Side-chain changes in a minibinder against a putative HxlR family regulator

The starting design was a helical minibinder of 80 residues, modelled against a putative HxlR family transcriptional regulator from Actinomycetota. The target sequence may represent a single domain of that protein.

Target sequence: MATETTGETDGEPTPGRTDDLAYNVFARDCPSRDALRHITDRWGSLTLGALLDGTFRFNELRRRVAGVSEKMLAQTLHALERDGLVHRTAQHTNPPRVDYALTPLGDQVARQLRMLIDLVEDRMPQVMQAREQYDAQRPAG

Starting design: MSDDERDEEFYERLDRAGSDEEADRIIDEYLRDRTADDLAFSADLARELVENAEFEGLGPDEVRKDRRLYAKALAELAAR

Co-folded model of the target and the binder:
Amino acid sequence: MATETTGETDGEPTPGRTDDLAYNVFARDCPSRDALRHITDRWGSLTLGALLDGTFRFNELRRRVAGVSEKMLAQTLHALERDGLVHRTAQHTNPPRVDYALTPLGDQVARQLRMLIDLVEDRMPQVMQAREQYDAQRPAG
Amino acid sequence: MSDDERDEEFYERLDRAGSDEEADRIIDEYLRDRTADDLAFSADLARELVENAEFEGLGPDEVRKDRRLYAKALAELAAR
């Protein structure tokens, strides 16, 4: 079947200090799929987007990500921190505070997410038109 | 239901639990089918929730259910 082998040699390991593994989001068991999922799910994308505006305390961030519960935001931030996209800083001030900010890698990811979101929002009339055309060609069912 | 929706439902149920016994049943149900990696994640998350609350000046009663989640996730992980 197929000559889909074009570019499949890109699966070779990427040279590096911490991993010799090739990363390919299209490979079923690749850990890059988890990282991508954390970035693109509902709370992950909104949290990364909000953090482009700066460093926030937990409750400030929760107010900016409308609809997220305390526990779901904490879970989201923990996953993003584990992936190296968010940095959690315990500030030993009076009162003590915990702040969240993008790492340099997180900033790169969040900026791409913002661009994608902006493009989608800007093109929604075209999307809606395509949806109508599709639905008109396919009777109920 | 998505994994996020399932986790959100768990946290809401846990928050509404009226006793330690009820909280334990909810936690045990949640942890029953988790992998070792999920258990480790849950334990780390529970620890961070307690730490965040302590930094906000909240007392032991405010984090009681989070501490129970932590202890149970560690116990389940150790049993495997």
């Amino acid at each position: 079947m197929a000559t889909e082998t074009t570019g499949e040699t890109d699966g070779e390991p990427t040279p590096g200090r911490t991993d010799d593994l090739a990363y390919n989001v299209f490979a079923r068991d690749c850990p890059s799929r988890d990282a991508l999922r954390h970035i693109t799910d509902r709370w992950g994308s909104l949290t990364l987007g909000a953090l482009l505006d700066g460093t926030f305390r937990f409750n400030e961030l929760r107010r900016r990500v409308a609809g997220v519960s305390e526990k779901m935001l904490a879970q989201t931030l923990h996953a993003l921190e584990r992936d190296g996209l968010v940095h959690r800083t315990a500030q030993h001030t009076n009162p003590p505070r915990v702040d969240y900010a993008l790492t340099p890698l997180g900033d790169q990811v969040a900026r791409q997410l913002r661009m994608l979101i902006d493009l989608v929002e800007d093109r929604m009339p075209q999307v809606m038109q395509a949806r109508e055309q599709y639905d008109a060609q396919r009777p109920a069912g | 239901m998505s994994d996020d929706e399932r986790d959100e439902e768990f946290y809401e149920r846990l928050d509404r639990a009226g006793s330690d016994e009820e909280a334990d049943r909810i936690i045990d149900e949640y942890l029953r089918d988790r992998t070792a990696d999920d258990l480790a994640f849950s334990a780390d998350l529970a620890r961070e929730l307690v730490e965040n609350a302590e930094f906000e000046g909240l007392g032991p009663d405010e984090v009681r259910k989070d501490r129970r989640l932590y202890a149970k996730a560690l116990a389940e992980l150790a049993a495997r």

All structures and binding effects described here, however plausible, were computed rather than measured.

The binder lay against the target mainly through its first and third helices. On helix 1, D4, D7, E8 and Y11 gathered around the target's K71, M72 and Q75, with E8 also forming a salt bridge to the target's R42. On helix 3, F41, L45 and L49 covered the target helix running from K71 to A79, while E48 hydrogen-bonded to its H78. The following binder loop reached the target's strands near R88, V98 and Y100, and D66 of binder helix 4 paired with the target's K71. Each variant was built on the current lead, the best design up to that point, and compared with it.

Binding after E8→F, in helix 1, was predicted to be far worse than that of the current lead, still the starting design. The glutamate had paired with the target's R42 and rested against its M72. With phenylalanine, the binder could not be placed reliably. A ring can lie against methionine but offers arginine no counter-charge, which may explain the loss.

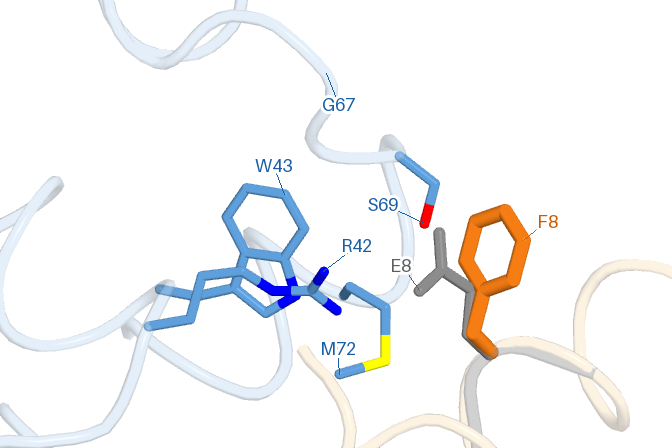
E8→F overlaid on the earlier pose near the target's R42, W43 and M72, with the old side chain gray, the new one orange and target residues blue. The close-ups each come from a single predicted structure, whose polar contacts are dashed; the text follows the consensus of the predictions, so the two can differ.

Against the target, the E8→W variant performed far worse than the current lead in the prediction. It too lacked a dependable pose. Tryptophan is larger still and equally unable to form the salt bridge to the target's R42, so bulk, lost charge or both could have been responsible.

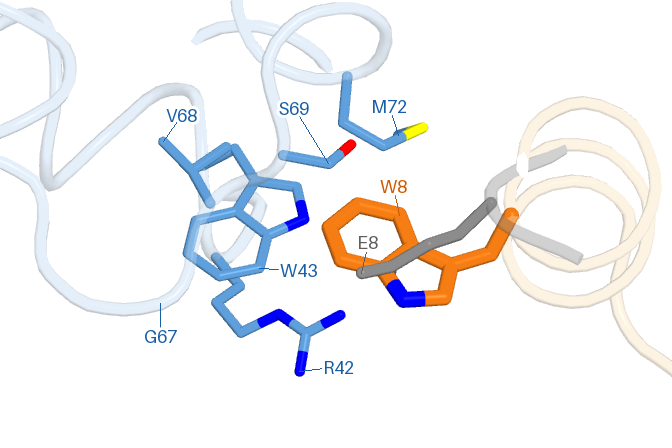
E8→W overlaid on the earlier pose, with the target's R42, W43 and M72.

In the variant with D4→T in helix 1 and E56→R in the loop, the binder's modelled hold on the target was stronger. D4 had touched the target's M72 but sat close to its D41, acid beside acid. Threonine removed that charge and only grazed the surface. E56 had made almost no contact, whereas arginine lay against the target's F58 and formed a salt bridge with its E70. Elsewhere, the binder's E8 gained a hydrogen bond to the target's W43, while the binder's D15 and E51 lost their salt bridges. Relieved repulsion and new loop contacts were both plausible causes, and could not be separated. Both changes were carried forward.

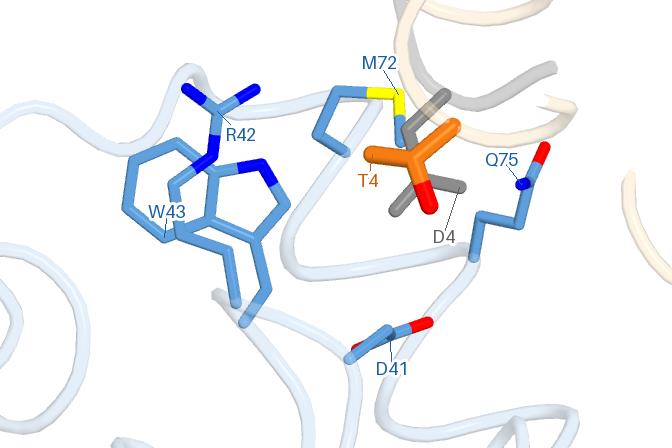
D4→T beside the target's D41, R42, W43 and M72.

Once E8→L was introduced, the design became a far weaker predicted binder. In the current lead, the glutamate engaged the target's R42, W43 and M72. The leucine variant gave no trustworthy placement. Since leucine is much smaller than the rings tried earlier, the missing polar interactions looked a better explanation than crowding alone.

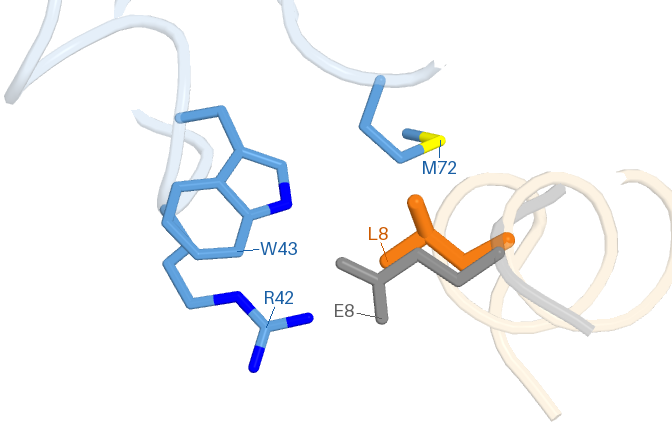
E8→L overlaid on the earlier pose, with the target's R42, W43 and M72.

The helix 1 pair D3→Q and E8→D was flagged as probably far looser than the current lead. D3 had formed a salt bridge with the target's R37, which neutral glutamine cannot do. Aspartate kept the charge at position 8 on a shorter side chain. The binder's position became uncertain, and this variant alone could not show which change was responsible.

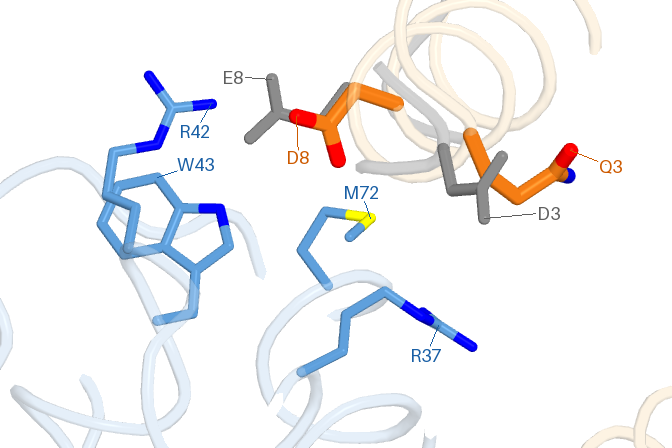
E8→D and D3→Q overlaid on the earlier pose, with the target's R37, R42, W43 and M72.

For predicted binding to the target, E8→D on its own was severely detrimental. Again no reliable pose emerged, so this change was enough to account for the previous result. Charge alone evidently did not suffice. Glutamate's extra methylene probably let it reach the target's R42 and W43 while lying against M72, and aspartate is also less favorable in a helix.

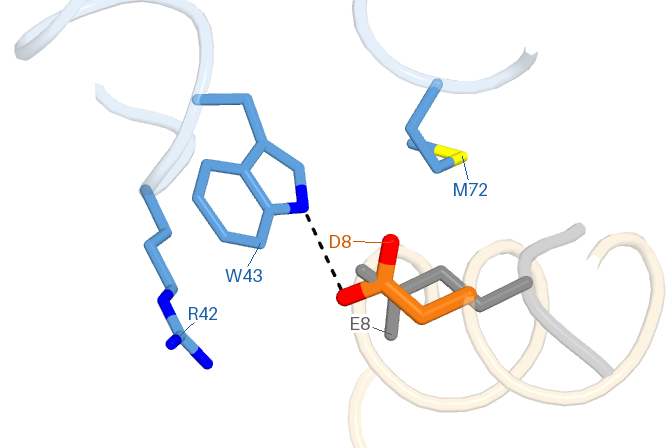
E8→D with the target's R42, W43 and M72.

Computed binding after the loop change R56→F was better than that of the current lead. Phenylalanine gave up the salt bridge to the target's E70, kept the contact with its F58 and added one with its A74. Nearby, the binder's F55 also came against the target's F58, and the binder's L58 against the target's K71. Covering this nonpolar patch was apparently worth more than the ion pair. F56 was kept.

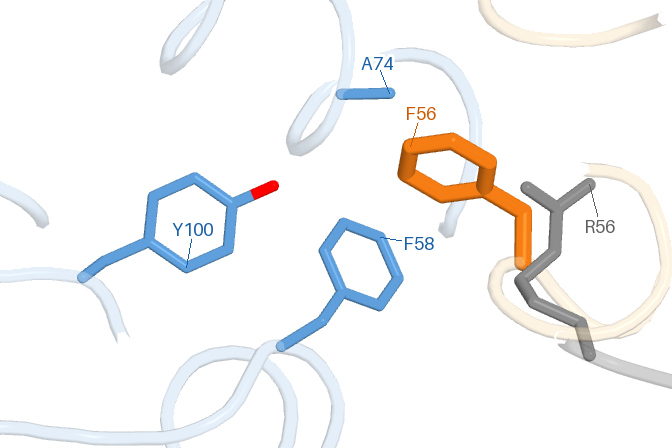
R56→F, with the old binder overlaid on the new pose, near the target's F58, A74 and Y100.

The E48→I variant, altered in helix 3, was predicted to perform far worse than the current lead. The glutamate had hydrogen-bonded to the target's H78 and paired with its R88, and isoleucine only brushed those residues. It removed polar contacts without supplying much packing, and its β-branched shape may also have suited this helical position poorly.

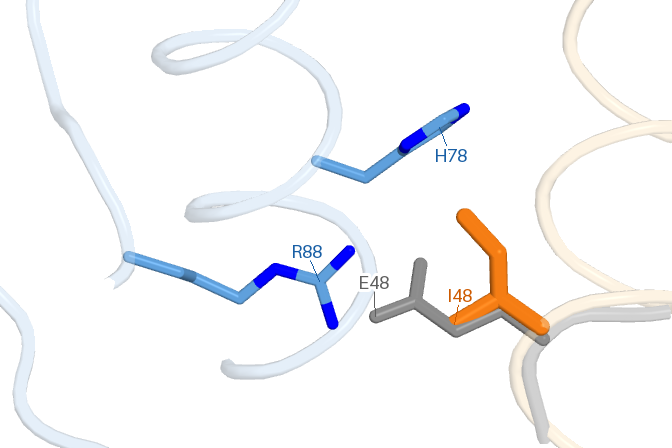
E48→I beside the target's H78 and R88.

In the F55→E variant, the binder's computed hold on the target was stronger. The loop phenylalanine had lain against the target's F58, V98 and Y100, and glutamate retained the contacts with F58 and V98. An unfavorable approach between the binder's D37 and the target's D34 also disappeared. These contacts did not clearly explain the gain, although they suggested that position 55 needed no ring. This variant became the current lead.

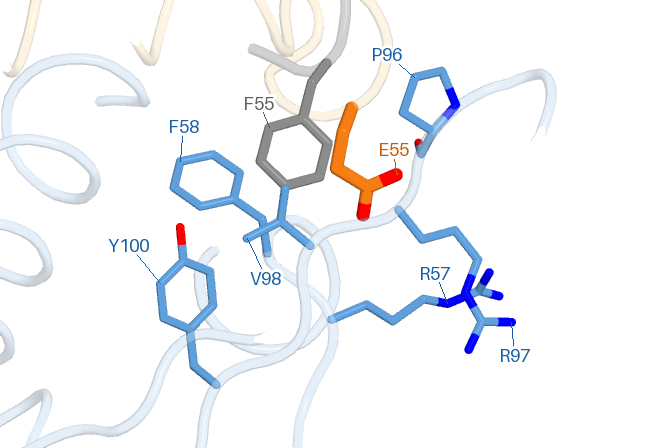
F55→E among the target's F58, V98 and Y100.

Once Y11→F in helix 1 and F41→S in helix 3 were introduced, the design became a weaker binder in the model. Phenylalanine at 11 sat against the target's K71 and M72 just as tyrosine had. Serine at 41 gained a hydrogen bond to the target's R82 but gave up the ring's coverage of Q75, H78 and A79. That lost packing was the likelier cause, though neither change was tested alone.

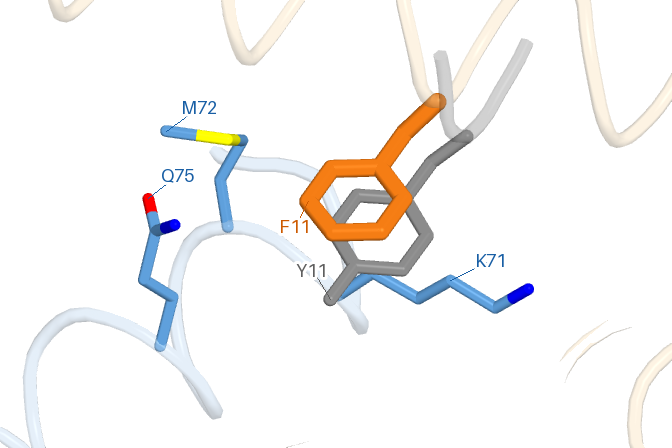
Y11→F against the target's K71, M72 and Q75.

D7→F in helix 1, combined with F41→S, was flagged as probably far looser than the current lead. The new ring at 7 touched the target's K71, M72 and Q75 but could not keep aspartate's hydrogen bond to Q75. Serine at 41 hardly reached the target's H78. The binder's Y11 also lost contact with the target's M72, and its L45 with the target's H78, suggesting that the pair disturbed packing along both helices.

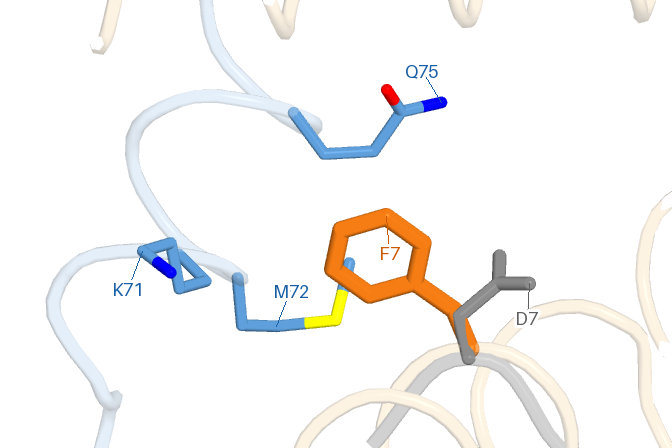
D7→F against the target's K71, M72 and Q75.

For modelled binding, D15→E in helix 1 together with F56→V was strongly detrimental. Neither acid at 15 made a lasting contact. Valine at 56 left the target's F58 and A74 and touched its A90 instead, while the pose shifted and the binder's E55 came away from the target's V98. Valine may have been too small to hold the loop in place, although the second change left that unproven.

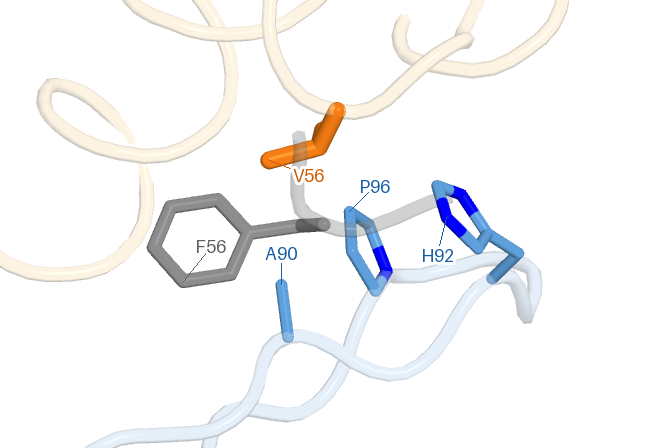
F56→V, with the old binder overlaid on the new pose, near the target's A90, H92 and P96.

Binding after D7→Y in helix 1 and D66→A in helix 4 was expected to be far worse than that of the current lead. D7 had rested against the target's M72 and hydrogen-bonded to its Q75, and D66 had paired with its K71. The variant had no convincing placement. Added bulk at 7 and the lost salt bridge at 66 were both reasonable suspects.

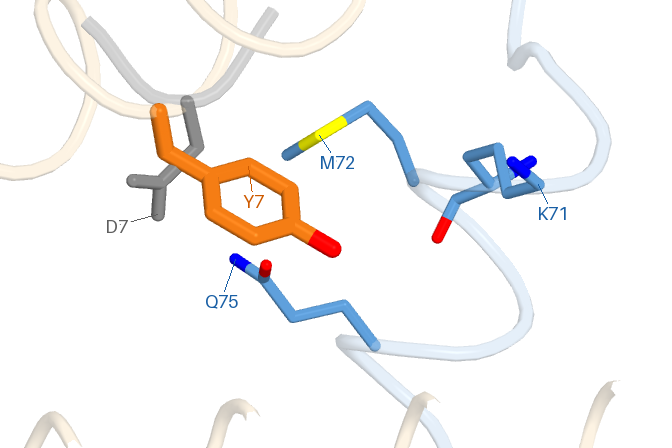
D7→Y overlaid on the earlier pose, with the target's K71, M72 and Q75.

Against the target, the variant with D3→Q and E48→L performed better than the current lead in the prediction. Position 3 only skimmed the target's R37, before and after. Leucine at 48 lost the polar contacts with the target's H78 and R88, touching them lightly, but also removed a charge close to its E81. The binder's E8 gained packing against the target's W43.

Relief of repulsion could not be the whole explanation, since isoleucine had removed the same charge and fared badly. Leucine suits helices better, and the binder now carried E55 as another possible partner for the target's R88, but the contacts did not settle the cause or apportion the credit. Both changes were carried forward.

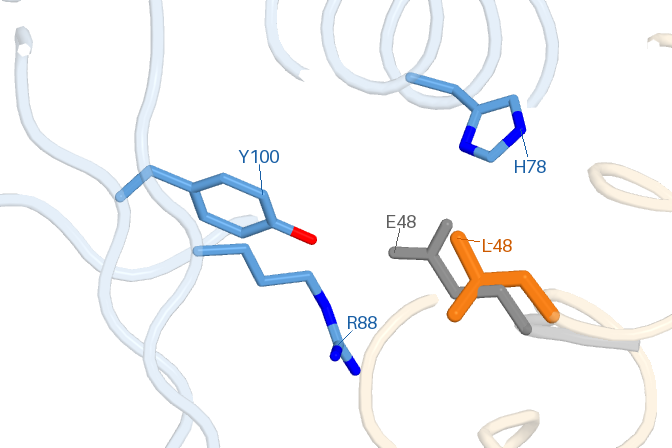
E48→L near the target's H78, R88 and Y100.

In the F56→L variant, the binder's predicted hold on the target was weaker. Leucine still met the target's F58 but no longer its A74. The binder's N52 and E55 lost their links to the target's R88, and E55 also lost a hydrogen bond to the target's Y100. The full ring seemed to help position the rest of the loop.

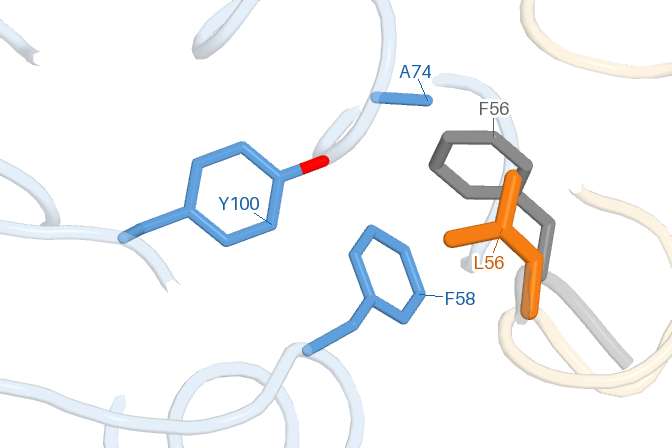
F56→L near the target's F58, A74 and Y100.

Once F56→E restored the starting residue, the design became a far weaker computed binder. Glutamate made no persistent contact where the ring had covered the target's F58 and A74, and the binder's D37, L45 and E55 each lost an interaction. An acid was probably a poor match for a nonpolar patch with the target's E70 nearby.

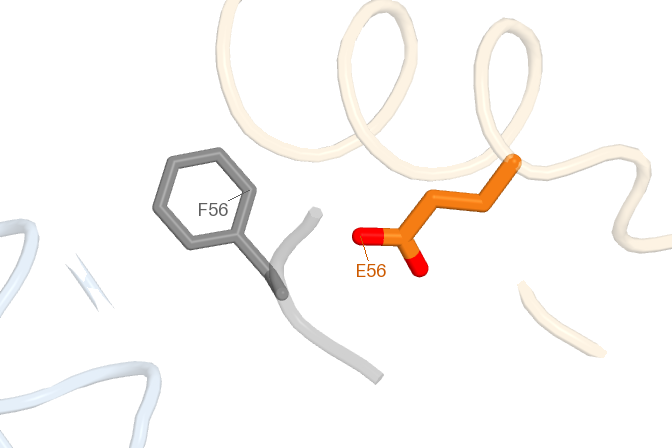
F56→E, with the old binder overlaid on the new pose and no target residue close enough to be drawn.

L45→I in helix 3, with E55→L in the loop, was flagged as probably looser than the current lead. Isoleucine kept contact with the target's Q75 and H78 but not A74. In the lead, E55 by now paired with the target's R88, hydrogen-bonded to Y100 and lay against V98 and Y100, whereas leucine met only the target's F58. Either loss could have contributed.

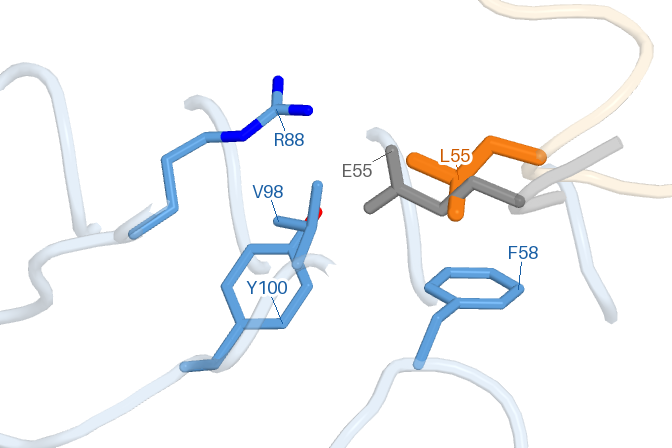
E55→L among the target's F58, R88, V98 and Y100.

For predicted binding, E55→S was roughly neutral. Serine gave up the interactions with the target's R88 and Y100 and sat against its R97 and V98. The binder's L48 gained contact with the target's R88, and its E54 with the target's P96, while its F56 slipped off the target's A74. These shifts may have balanced out, suggesting that the salt bridge at 55 was dispensable. The current lead kept E55.

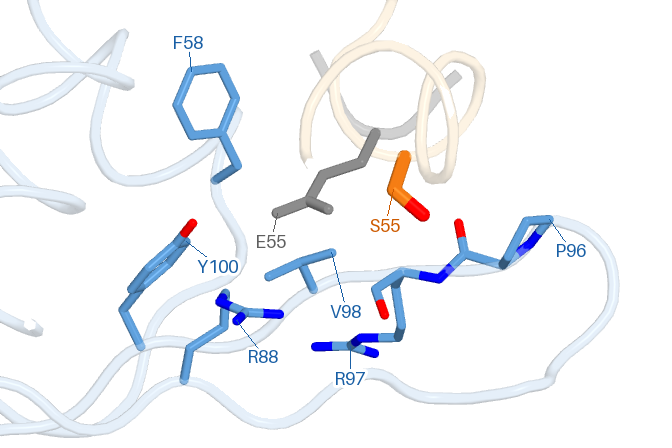
E55→S among the target's R88, R97, V98 and Y100.

Modelled binding after T4→D and F56→E, both returns to starting residues, was far worse than that of the current lead. T4 had come to hydrogen-bond with the target's D41, and F56 had covered its F58 and A74. With both acids back, no credible pose was found. F56→E had been very damaging alone, so any added cost of repulsion at position 4 remained an inference.

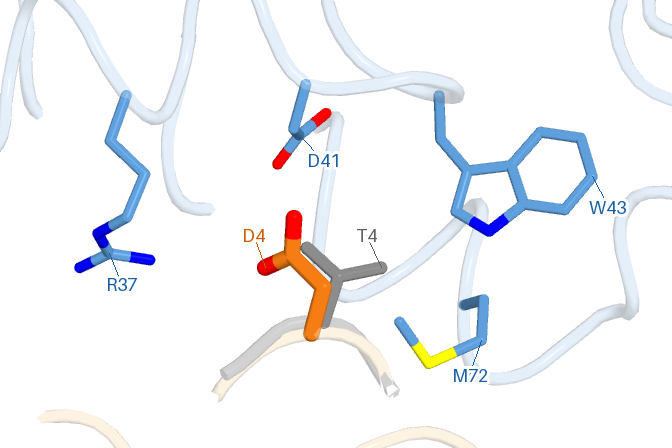
T4→D overlaid on the earlier pose, with the target's R37, D41, W43 and M72.

The best design overall therefore carried D3→Q, D4→T, E48→L, F55→E and E56→F. It was predicted to bind far better than the starting design, with a confidently modelled interface.

Final design: MSQTERDEEFYERLDRAGSDEEADRIIDEYLRDRTADDLAFSADLARLLVENAEEFGLGPDEVRKDRRLYAKALAELAAR

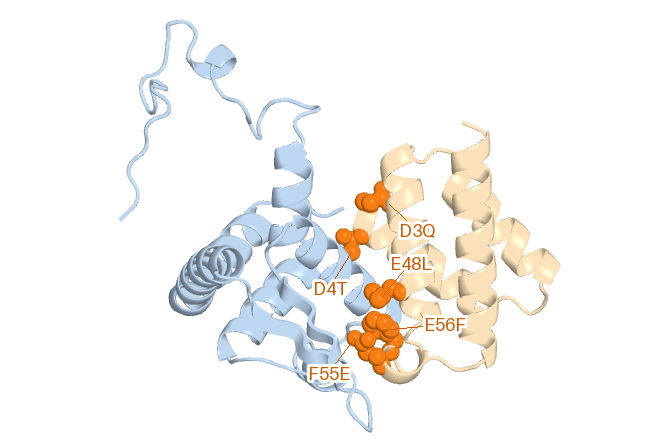
The whole final complex, with the target pale blue, the binder pale orange and the side chains that differ from the start as orange spheres.

For this target, the predictions most clearly favored glutamate at binder position 8, reaching the target's R42, W43 and M72, and phenylalanine at 56, covering the target's F58 and A74. Between them, the best design packed Y11, F41, L45 and L49 along the target helix from K71 to A79, with D7 hydrogen-bonded to the target's Q75, and D37 and D66 paired with the target's R82 and K71. Evidence for keeping D7, F41, L45 and D66 came only from paired changes, as did support for a small neutral residue at 4, beside the target's D41, and for leucine at 48. Position 55 did better with glutamate than phenylalanine, and about equally well with serine.

The predictions argued against hydrophobic or shortened side chains at 8, smaller or acidic ones at 56, and isoleucine at 48. More tentatively, they disfavored rings at 7, serine at 41 and an acid facing the target's D41.